User: The target is a bacterial response regulator, possibly just one domain of it, and the binder is a nanobody.

Target sequence: MPNKILIVEDNDNNRRLFQDILSFHGHEVAVASDGQEGVALARQLMPDLVLMDIQMPGMDGMSAGCQLKADPATRGLRIIALTSFAMQGDEAKFLAAGFDGYLSKPVSTRELPILVKKWLEATP

Starting nanobody: QVQLQESGGGLVQAGGSLRLSCAKSGRPSSDYSYGWFRQAPGKEREFVAAIFAVGDITNYADSVKGRFTILRDKGMNTAYLQMNSLEPEDTAVYYCAAHEYGGSGGRSKIFWGQGTQVTVSS

Here is the predicted structure of the unmutated complex.
């Protein structure tokens, strides 16, 4: 069965591009345009991986990720932060909040499917 | 109902070139991304190249980079794969795929062609 991926991203072009790339690489890909929709879809779909943009209007990705990790039903979801923050201290903040990893923006279209495959294949 | 038809396959000698075409049915639209995949006998289908609707960004498998070029004709619902410097290892059935963005909460969909045979002889 294909792996299920949820992408939470407010930028229309990035959301479309990420779904295109990962769908061509054999994944079943759903998208959400804000944190509230992202939380709702994560609960509904129980994806194998969530790519969560941190900087979004409204409910931001940090809040959405924390909400999912606080809920016993969804705390087992693997959530990777997408972030423009490049400082080393920001990494510790995401890990302390329960994120399973992070990826710096801008996201390489060539590297994205490779990294996603690695995260899906990783054991805890 | 989207249908894809590949053409341009055939027999070619090593070092030669072929151009594959993929025609999509329906109204012309810039909202589709196109990909080419291939499957050699006894192997899994593998990614070859894609051209994405956003910005016409392209991705290539390492094995074909520099030799193959994916193109699309936005006005004609057509994608192409220009294959140069062909090697016997490029022998496979080549499949065209088109991806329709699903939107928030929606399901995306991949449409597949029937495939066209490419055979590279030494």
């Amino acid at each position: 069965m294909p792996n299920k991926i949820l992408i939470v991203e407010d930028n229309d072009n990035n959301r479309r591009l990420f779904q295109d790339i990962l769908s061509f690489h054999g994944h079943e890909v759903a998208v959400a345009s804000d944190g509230q929709e992202g939380v709702a879809l994560a609960r509904q779909l129980m994806p194998d991986l969530v790519l969560m943009d941190i900087q979004m209007p409204g409910m931001d990705g940090m809040s959405a990720g924390c909400q999912l990790k606080a809920d016993p039903a969804t705390r087992g979801l693997r959530i990777i932060a997408l972030t423009s923050f490049a400082m080393q201290g920001d990494e510790a903040k995401f890990l302390a909040a329960g994120f399973d990893g992070y990826l710096s923006k801008p996201v390489s279209t060539r590297e994205l499917p490779i990294l996603v495959k690695k995260w899906l294949e990783a054991t805890p | 109902q989207v249908q894809l038809q590949e053409s341009g396959g055939g027999l070619v000698q090593a070092g030669g070139s072929l151009r594959l075409s993929c025609a999509k049915s329906g109204r012309p639209s810039s909202d589709y991304s196109y990909g080419w995949f291939r499957q050699a006998p006894g192997k899994e289908r593998e990614f070859v190249a894609a051209i994405f609707a956003v910005g016409d960004i392209t991705n290539y498998a390492d094995s074909v980079k520099g030799r193959f070029t994916i193109l699309r004709d936005k006005g004609m619902n057509t994608a192409y794969l220009q294959m140069n410097s062909l090697e016997p290892e490029d022998t496979a059935v080549y499949y065209c795929a088109a991806h329709e963005y699903g939107g928030s909460g929606g399901r995306s969909k991949i449409f597949w062609g029937q495939g066209t045979q490419v055979t590279v002889s030494s």

Where does the nanobody sit?

Model: Mainly on a helical stretch of the target that includes R16, L17, Q19, D20, S23 and F24, with further contacts at E28 on a strand and at T109 and R110 in a loop. Numbering is sequential along each chain, without an antibody scheme. All structures and binding effects here are computed, not measured. Each variant is built on and compared with the best design so far, the template.

User: The binder's G102, in CDR3, makes a backbone hydrogen bond to the target's Q19. I'd welcome your opinion on whether G102L pushes affinity up or down.

Model: Down, by prediction. Leucine loses that bond and only grazes Q19, while the binder's A50 loses contact with the target's F24. Glycine may allow a backbone shape that leucine cannot easily adopt.

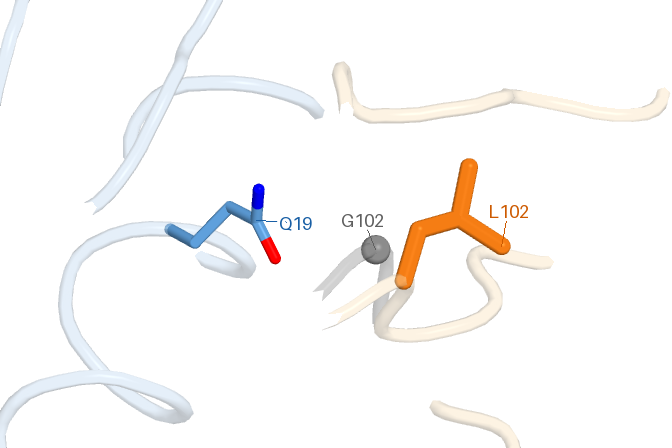
G102L beside the target's Q19, with the old side chain gray, the new one orange and target residues blue. Here and below, any dashes link polar atoms that lie close in one sampled model; some don't hold up in repeat predictions, and the text doesn't count them.

User: The binder's F52, in CDR2, rests against the target's L17, D20, I21 and F24. Should F52Y be considered a gain-of-binding variant?

Model: Yes, it gains predicted binding and becomes the template. Tyrosine keeps the same neighbors. Elsewhere, the binder's G105 and S108 gain backbone hydrogen bonds to the target's E37 and V29, while the binder's D62 loses its salt bridge to R110. The ring still suits this largely hydrophobic patch, but the contacts don't show how the hydroxyl helps.

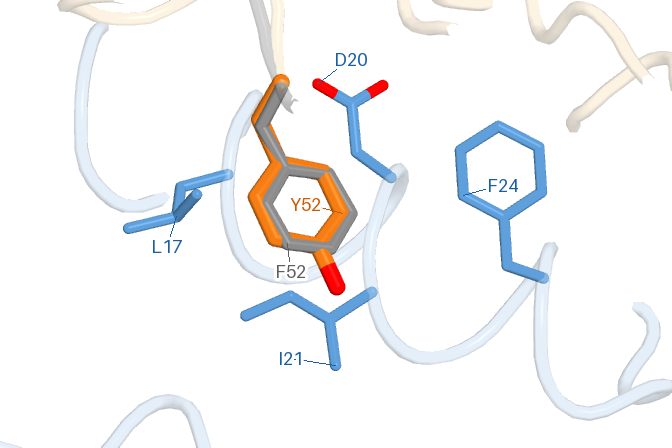
F52Y with the target's L17, D20, I21 and F24.

User: In CDR3, R107 forms a salt bridge with the target's E28. Should I expect R107M to leave binding intact, or change it?

Model: Expect it to stay about intact, so the template keeps R107. Methionine lies along the target's E28, V29 and A30. The binder's D62 regains its salt bridge, and its N59 loses packing against the target's T109. These changes may offset one another, and the charge pair with E28 seems dispensable.

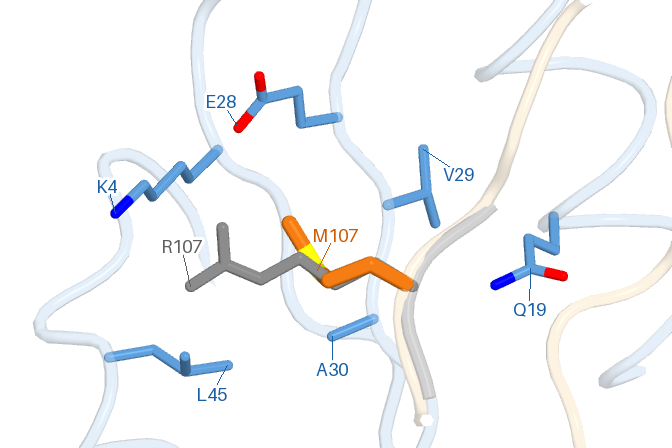
R107M with nearby target residues, including E28, V29 and A30.

User: S33, in CDR1, hydrogen-bonds to the target's D20 and touches F24, while I110, in CDR3, leans on S23 and F24. What would you expect S33N with I110D to do to binding strength, if anything?

Model: Probably weaken it greatly. The prediction finds no reliable binding arrangement, so there are no new contacts to read. Asparagine may crowd the space by D20, and aspartate would put a charge against F24's ring, but neither edit can be singled out.

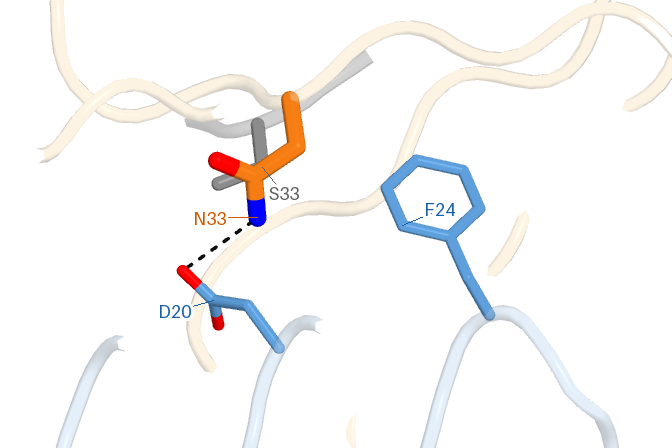
The S33N edit with the target's D20 and F24.

User: H99, in CDR3, contacts the target's Q19, D20, S23 and F24, with hydrogen bonds to D20 and S23. Is H99L predicted to strengthen or weaken binding?

Model: Predicted to strengthen it, and L99 joins the template. Leucine sits against D20, S23 and F24 without those bonds. The binder's A97 also loses contact with F24, and its Y101 with the target's R15 and V31. A nonpolar fit beside F24 may be worth more here than histidine's polar contacts.

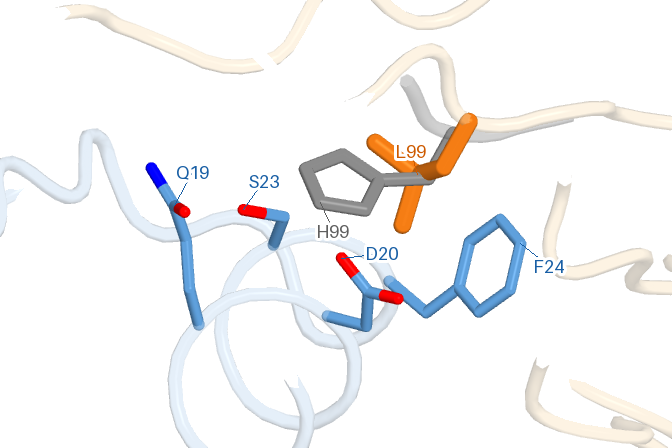
H99L with the target's Q19, D20, S23 and F24.

User: In CDR1, D31 has a backbone hydrogen bond to the target's R16, and G35 only brushes F24. Does D31Q with G35L represent an improvement?

Model: No, a large predicted regression, with no dependable model of the complex. Glutamine removes a negative charge near R16, and leucine adds bulk where there may be no room. Either or both could be responsible.

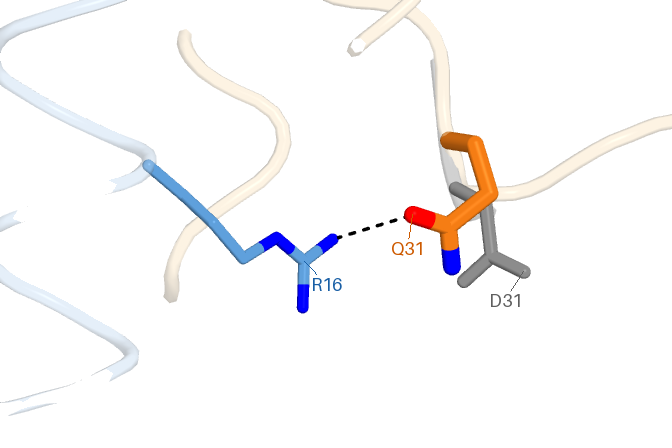
The D31Q edit with the target's R16.

User: The template's Y52 covers the target's L17, D20, I21 and F24. Does Y52K push affinity up or down?

Model: Far down, in the prediction. Of those residues, lysine keeps only D20. The binder's Y101 and G102 pick up hydrogen bonds to D20 and Q19, but its D31, F47 and V54 lose contacts with the target's R16, H25 and N13. A flexible, charged chain is probably a poor cover for this hydrophobic patch, even with an acid nearby.

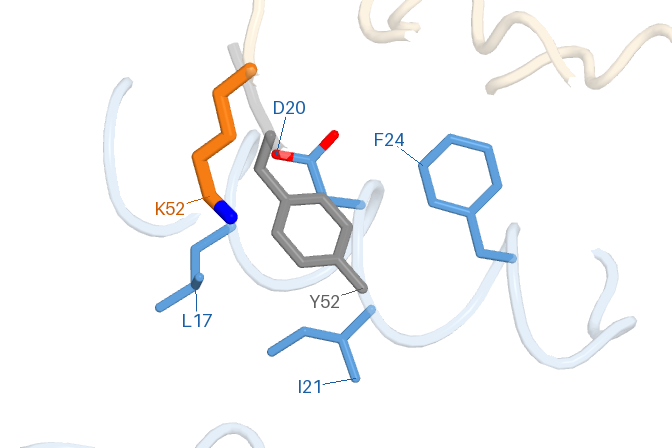
Y52K with the target's L17, D20, I21 and F24.

User: Alongside Y52 on that patch, the binder's V54 touches the target's N13, R16 and L17. Should Y52L with V54I be considered a gain-of-binding variant?

Model: No, it loses a great deal of predicted binding. Leucine reaches D20, I21 and F24, and isoleucine reaches N13 and R16, but neither touches L17. This suggests that covering L17 matters and that being hydrophobic is not enough, though the edits' effects can't be separated.

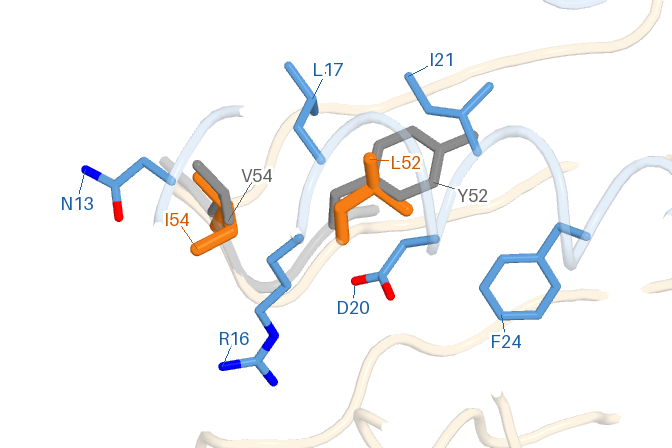
Y52L and V54I with the target's N13, R16, L17, D20, I21 and F24.

User: Y101, in CDR3, lies against the target's R16 and Q19. Should I expect Y101E to leave binding intact, or change it?

Model: Expect a change for the worse. The modelled nanobody docks differently, leaving glutamate only loosely near the target's H25, T109, R110 and P113. An acid might seem a partner for R16, but the neighboring D20 may repel it. The altered pose makes that explanation uncertain.

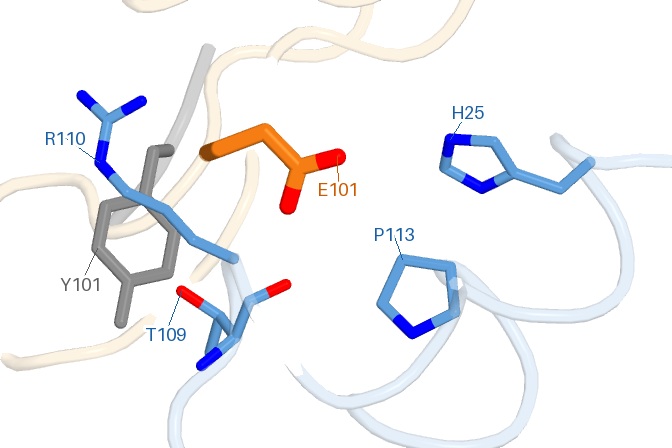
Y101E near the target's H25, T109, R110 and P113, with the old binder laid onto the new pose.

User: With Y101 still against R16 and Q19, the binder's S108, also in CDR3, just skims the target's Q19, D20 and S23. What would you expect from Y101S with S108Q?

Model: Probably stronger binding, and the template takes both edits. S101 hydrogen-bonds to R16 and D20, while Q108 rests on Q19 and hydrogen-bonds to D20 and S23. The binder's I110 gains packing on F24, though its D31 and S104 lose hydrogen bonds and L99 leaves S23. Neutral polar groups of suitable reach seem to match this side of the helix, but the credit belongs to the pair.

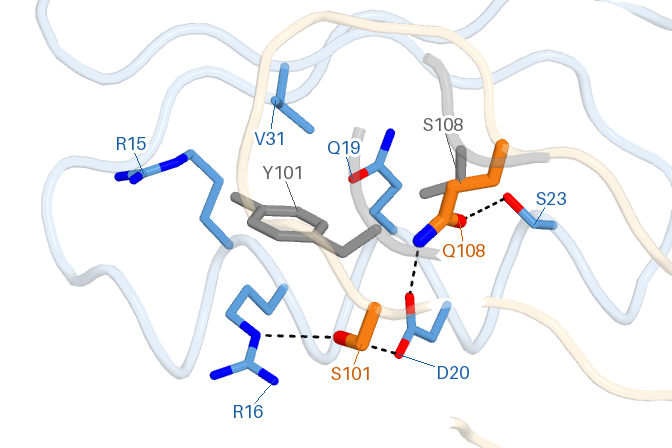
Y101S and S108Q with nearby target residues, including R16, Q19, D20 and S23.

User: G105, in CDR3, has only glancing contact with the target's A30 and V31. Is G105Q predicted to strengthen or weaken binding?

Model: Neither; predicted binding stays about the same, as does the template. Glutamine hydrogen-bonds to the target's E37, but a bond at the edge of the site may do little more than replace one to water.

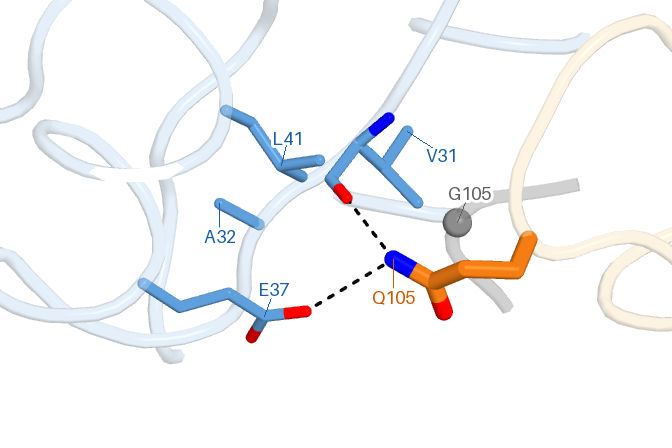
G105Q with the target's V31, A32, E37 and L41.

User: The template's L99 sits against the target's D20 and F24, and its S101 bonds to R16 and D20. Does L99S with S101Y represent an improvement?

Model: No, a predicted regression. S99 hydrogen-bonds to D20 and still touches F24, while Y101 bonds to the target's R15 and lies on R16. The binder's D31 swaps its salt bridge with R16 for a backbone hydrogen bond. Less nonpolar bulk at 99 and the loss of serine's bonds at 101 could each contribute.

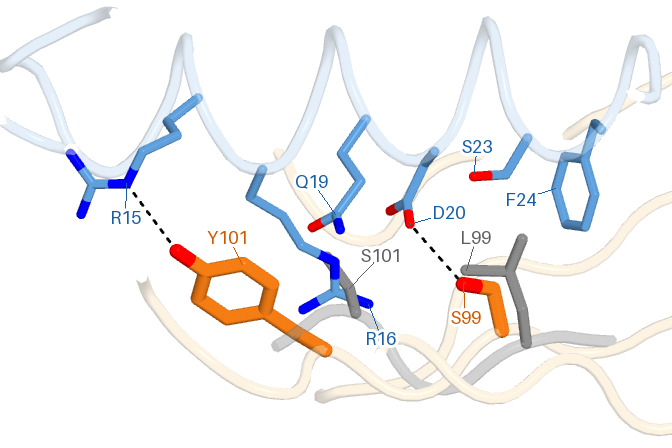
L99S and S101Y with the target's R15, R16, Q19, D20, S23 and F24.

User: N59, in CDR2, nestles against the target's T109 and hydrogen-bonds to it, backbone included. In your opinion, does N59Y push affinity up or down?

Model: Down, as modelled. Tyrosine gives up T109 and rests on the target's R110, and the binder's G106 loses a backbone hydrogen bond to Q19. The compact amide probably fits this loop in a way the larger ring cannot.

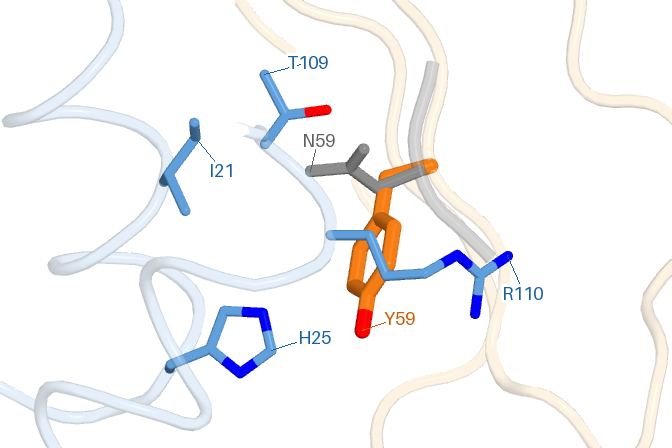
N59Y with the target's I21, H25, T109 and R110.

User: I57, in CDR2, touches the target's L17, and I110 touches F24. Should I57V with I110F be considered a gain-of-binding variant?

Model: No, it is predicted to lose binding. Valine contacts the target's T109 instead of L17, phenylalanine meets S23 and F24, and the binder's N59 loses a hydrogen bond and its packing with T109. The losses at L17 and T109 may outweigh anything the ring adds, although neither edit is isolated.

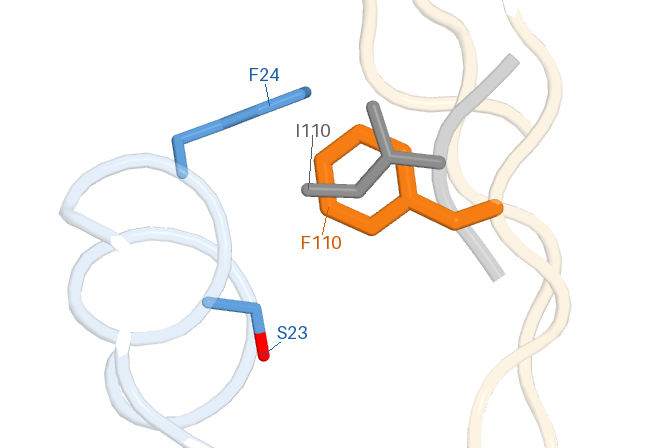
The I110F edit with the target's S23 and F24.

User: The binder's G35 is in faint contact with the target's F24, and S101 bonds to R16 and D20. Should I expect G35L with S101H to leave binding intact, or change it?

Model: Expect a large change for the worse, with no trustworthy pose. Both variants carrying G35L end this way, which suggests crowding there. However, it never appears alone, and histidine could also disrupt the bonds serine makes.

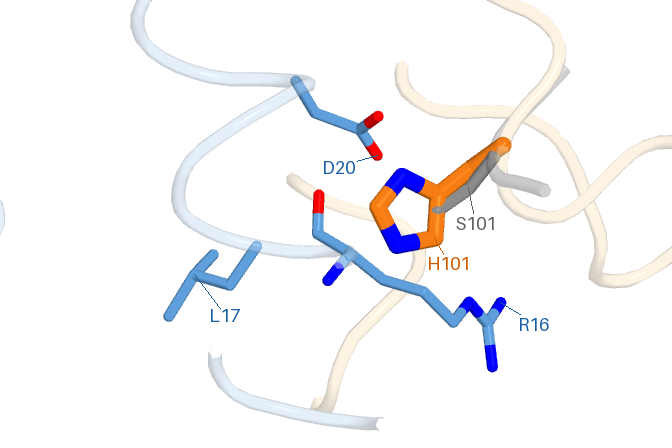
S101H near the target's R16, L17 and D20, with the variant laid onto the earlier design's pose.

User: G103, in CDR3, scarcely meets the target's Q19 and V31. What would you expect G103Q to do to binding, if anything?

Model: Probably nothing, so the template stands. The new residue's backbone hydrogen-bonds to Q19 while the binder's G106 loses its bond there, and Q108 gains packing on S23. This looks like a roughly even exchange within the loop.

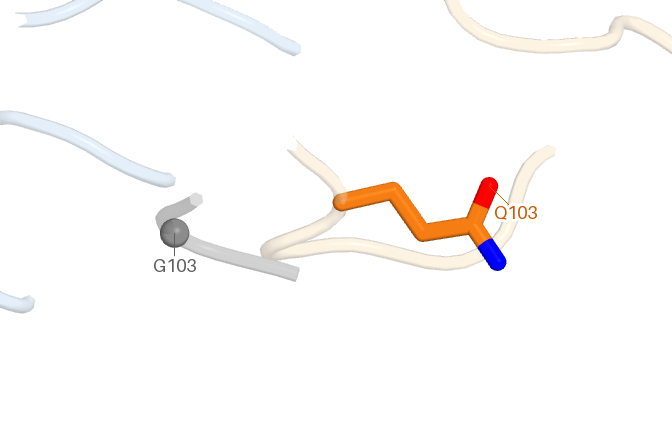
G103Q with the old binder laid onto the new pose and no target residue close enough to draw.

User: Which design is best overall?

Model: The template carrying F52Y, H99L, Y101S and S108Q. Its predicted binding is far better than the starting nanobody's, and its interface is modelled with confidence.

Final sequence: QVQLQESGGGLVQAGGSLRLSCAKSGRPSSDYSYGWFRQAPGKEREFVAAIYAVGDITNYADSVKGRFTILRDKGMNTAYLQMNSLEPEDTAVYYCAALESGGSGGRQKIFWGQGTQVTVSS

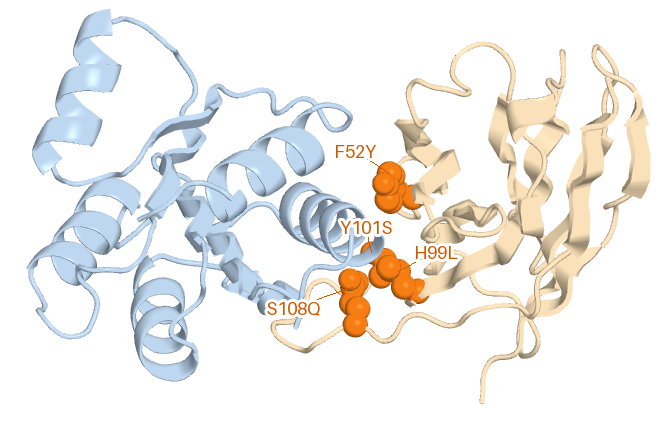
The final complex, with the target pale blue, the binder pale orange and side chains that differ from the start as orange spheres.

User: What does this target want from a binder?

Model: The predictions favor nonpolar cover over the target's L17, I21 and F24. On the binder, that means an aromatic ring at 52, preferably tyrosine, and leucine at 99, with V54 and I57 against L17 and F37, A50 and I110 around F24.

For the target's R16, Q19, D20 and S23, they favor neutral hydrogen-bonding partners: S33, and S101 together with Q108. The binder's D31 supplies a salt bridge to R16, and its N59 holds the target's T109. Binder positions 103, 105 and 107 tolerate the edits tried without a predicted gain.

The predictions argue against lysine at 52, glutamate at 101, leucine at 102 and tyrosine at 59. Less certainly, because the evidence comes from paired edits, they also disfavor bulk at 35, charge at 110 and changes that uncover the target's L17.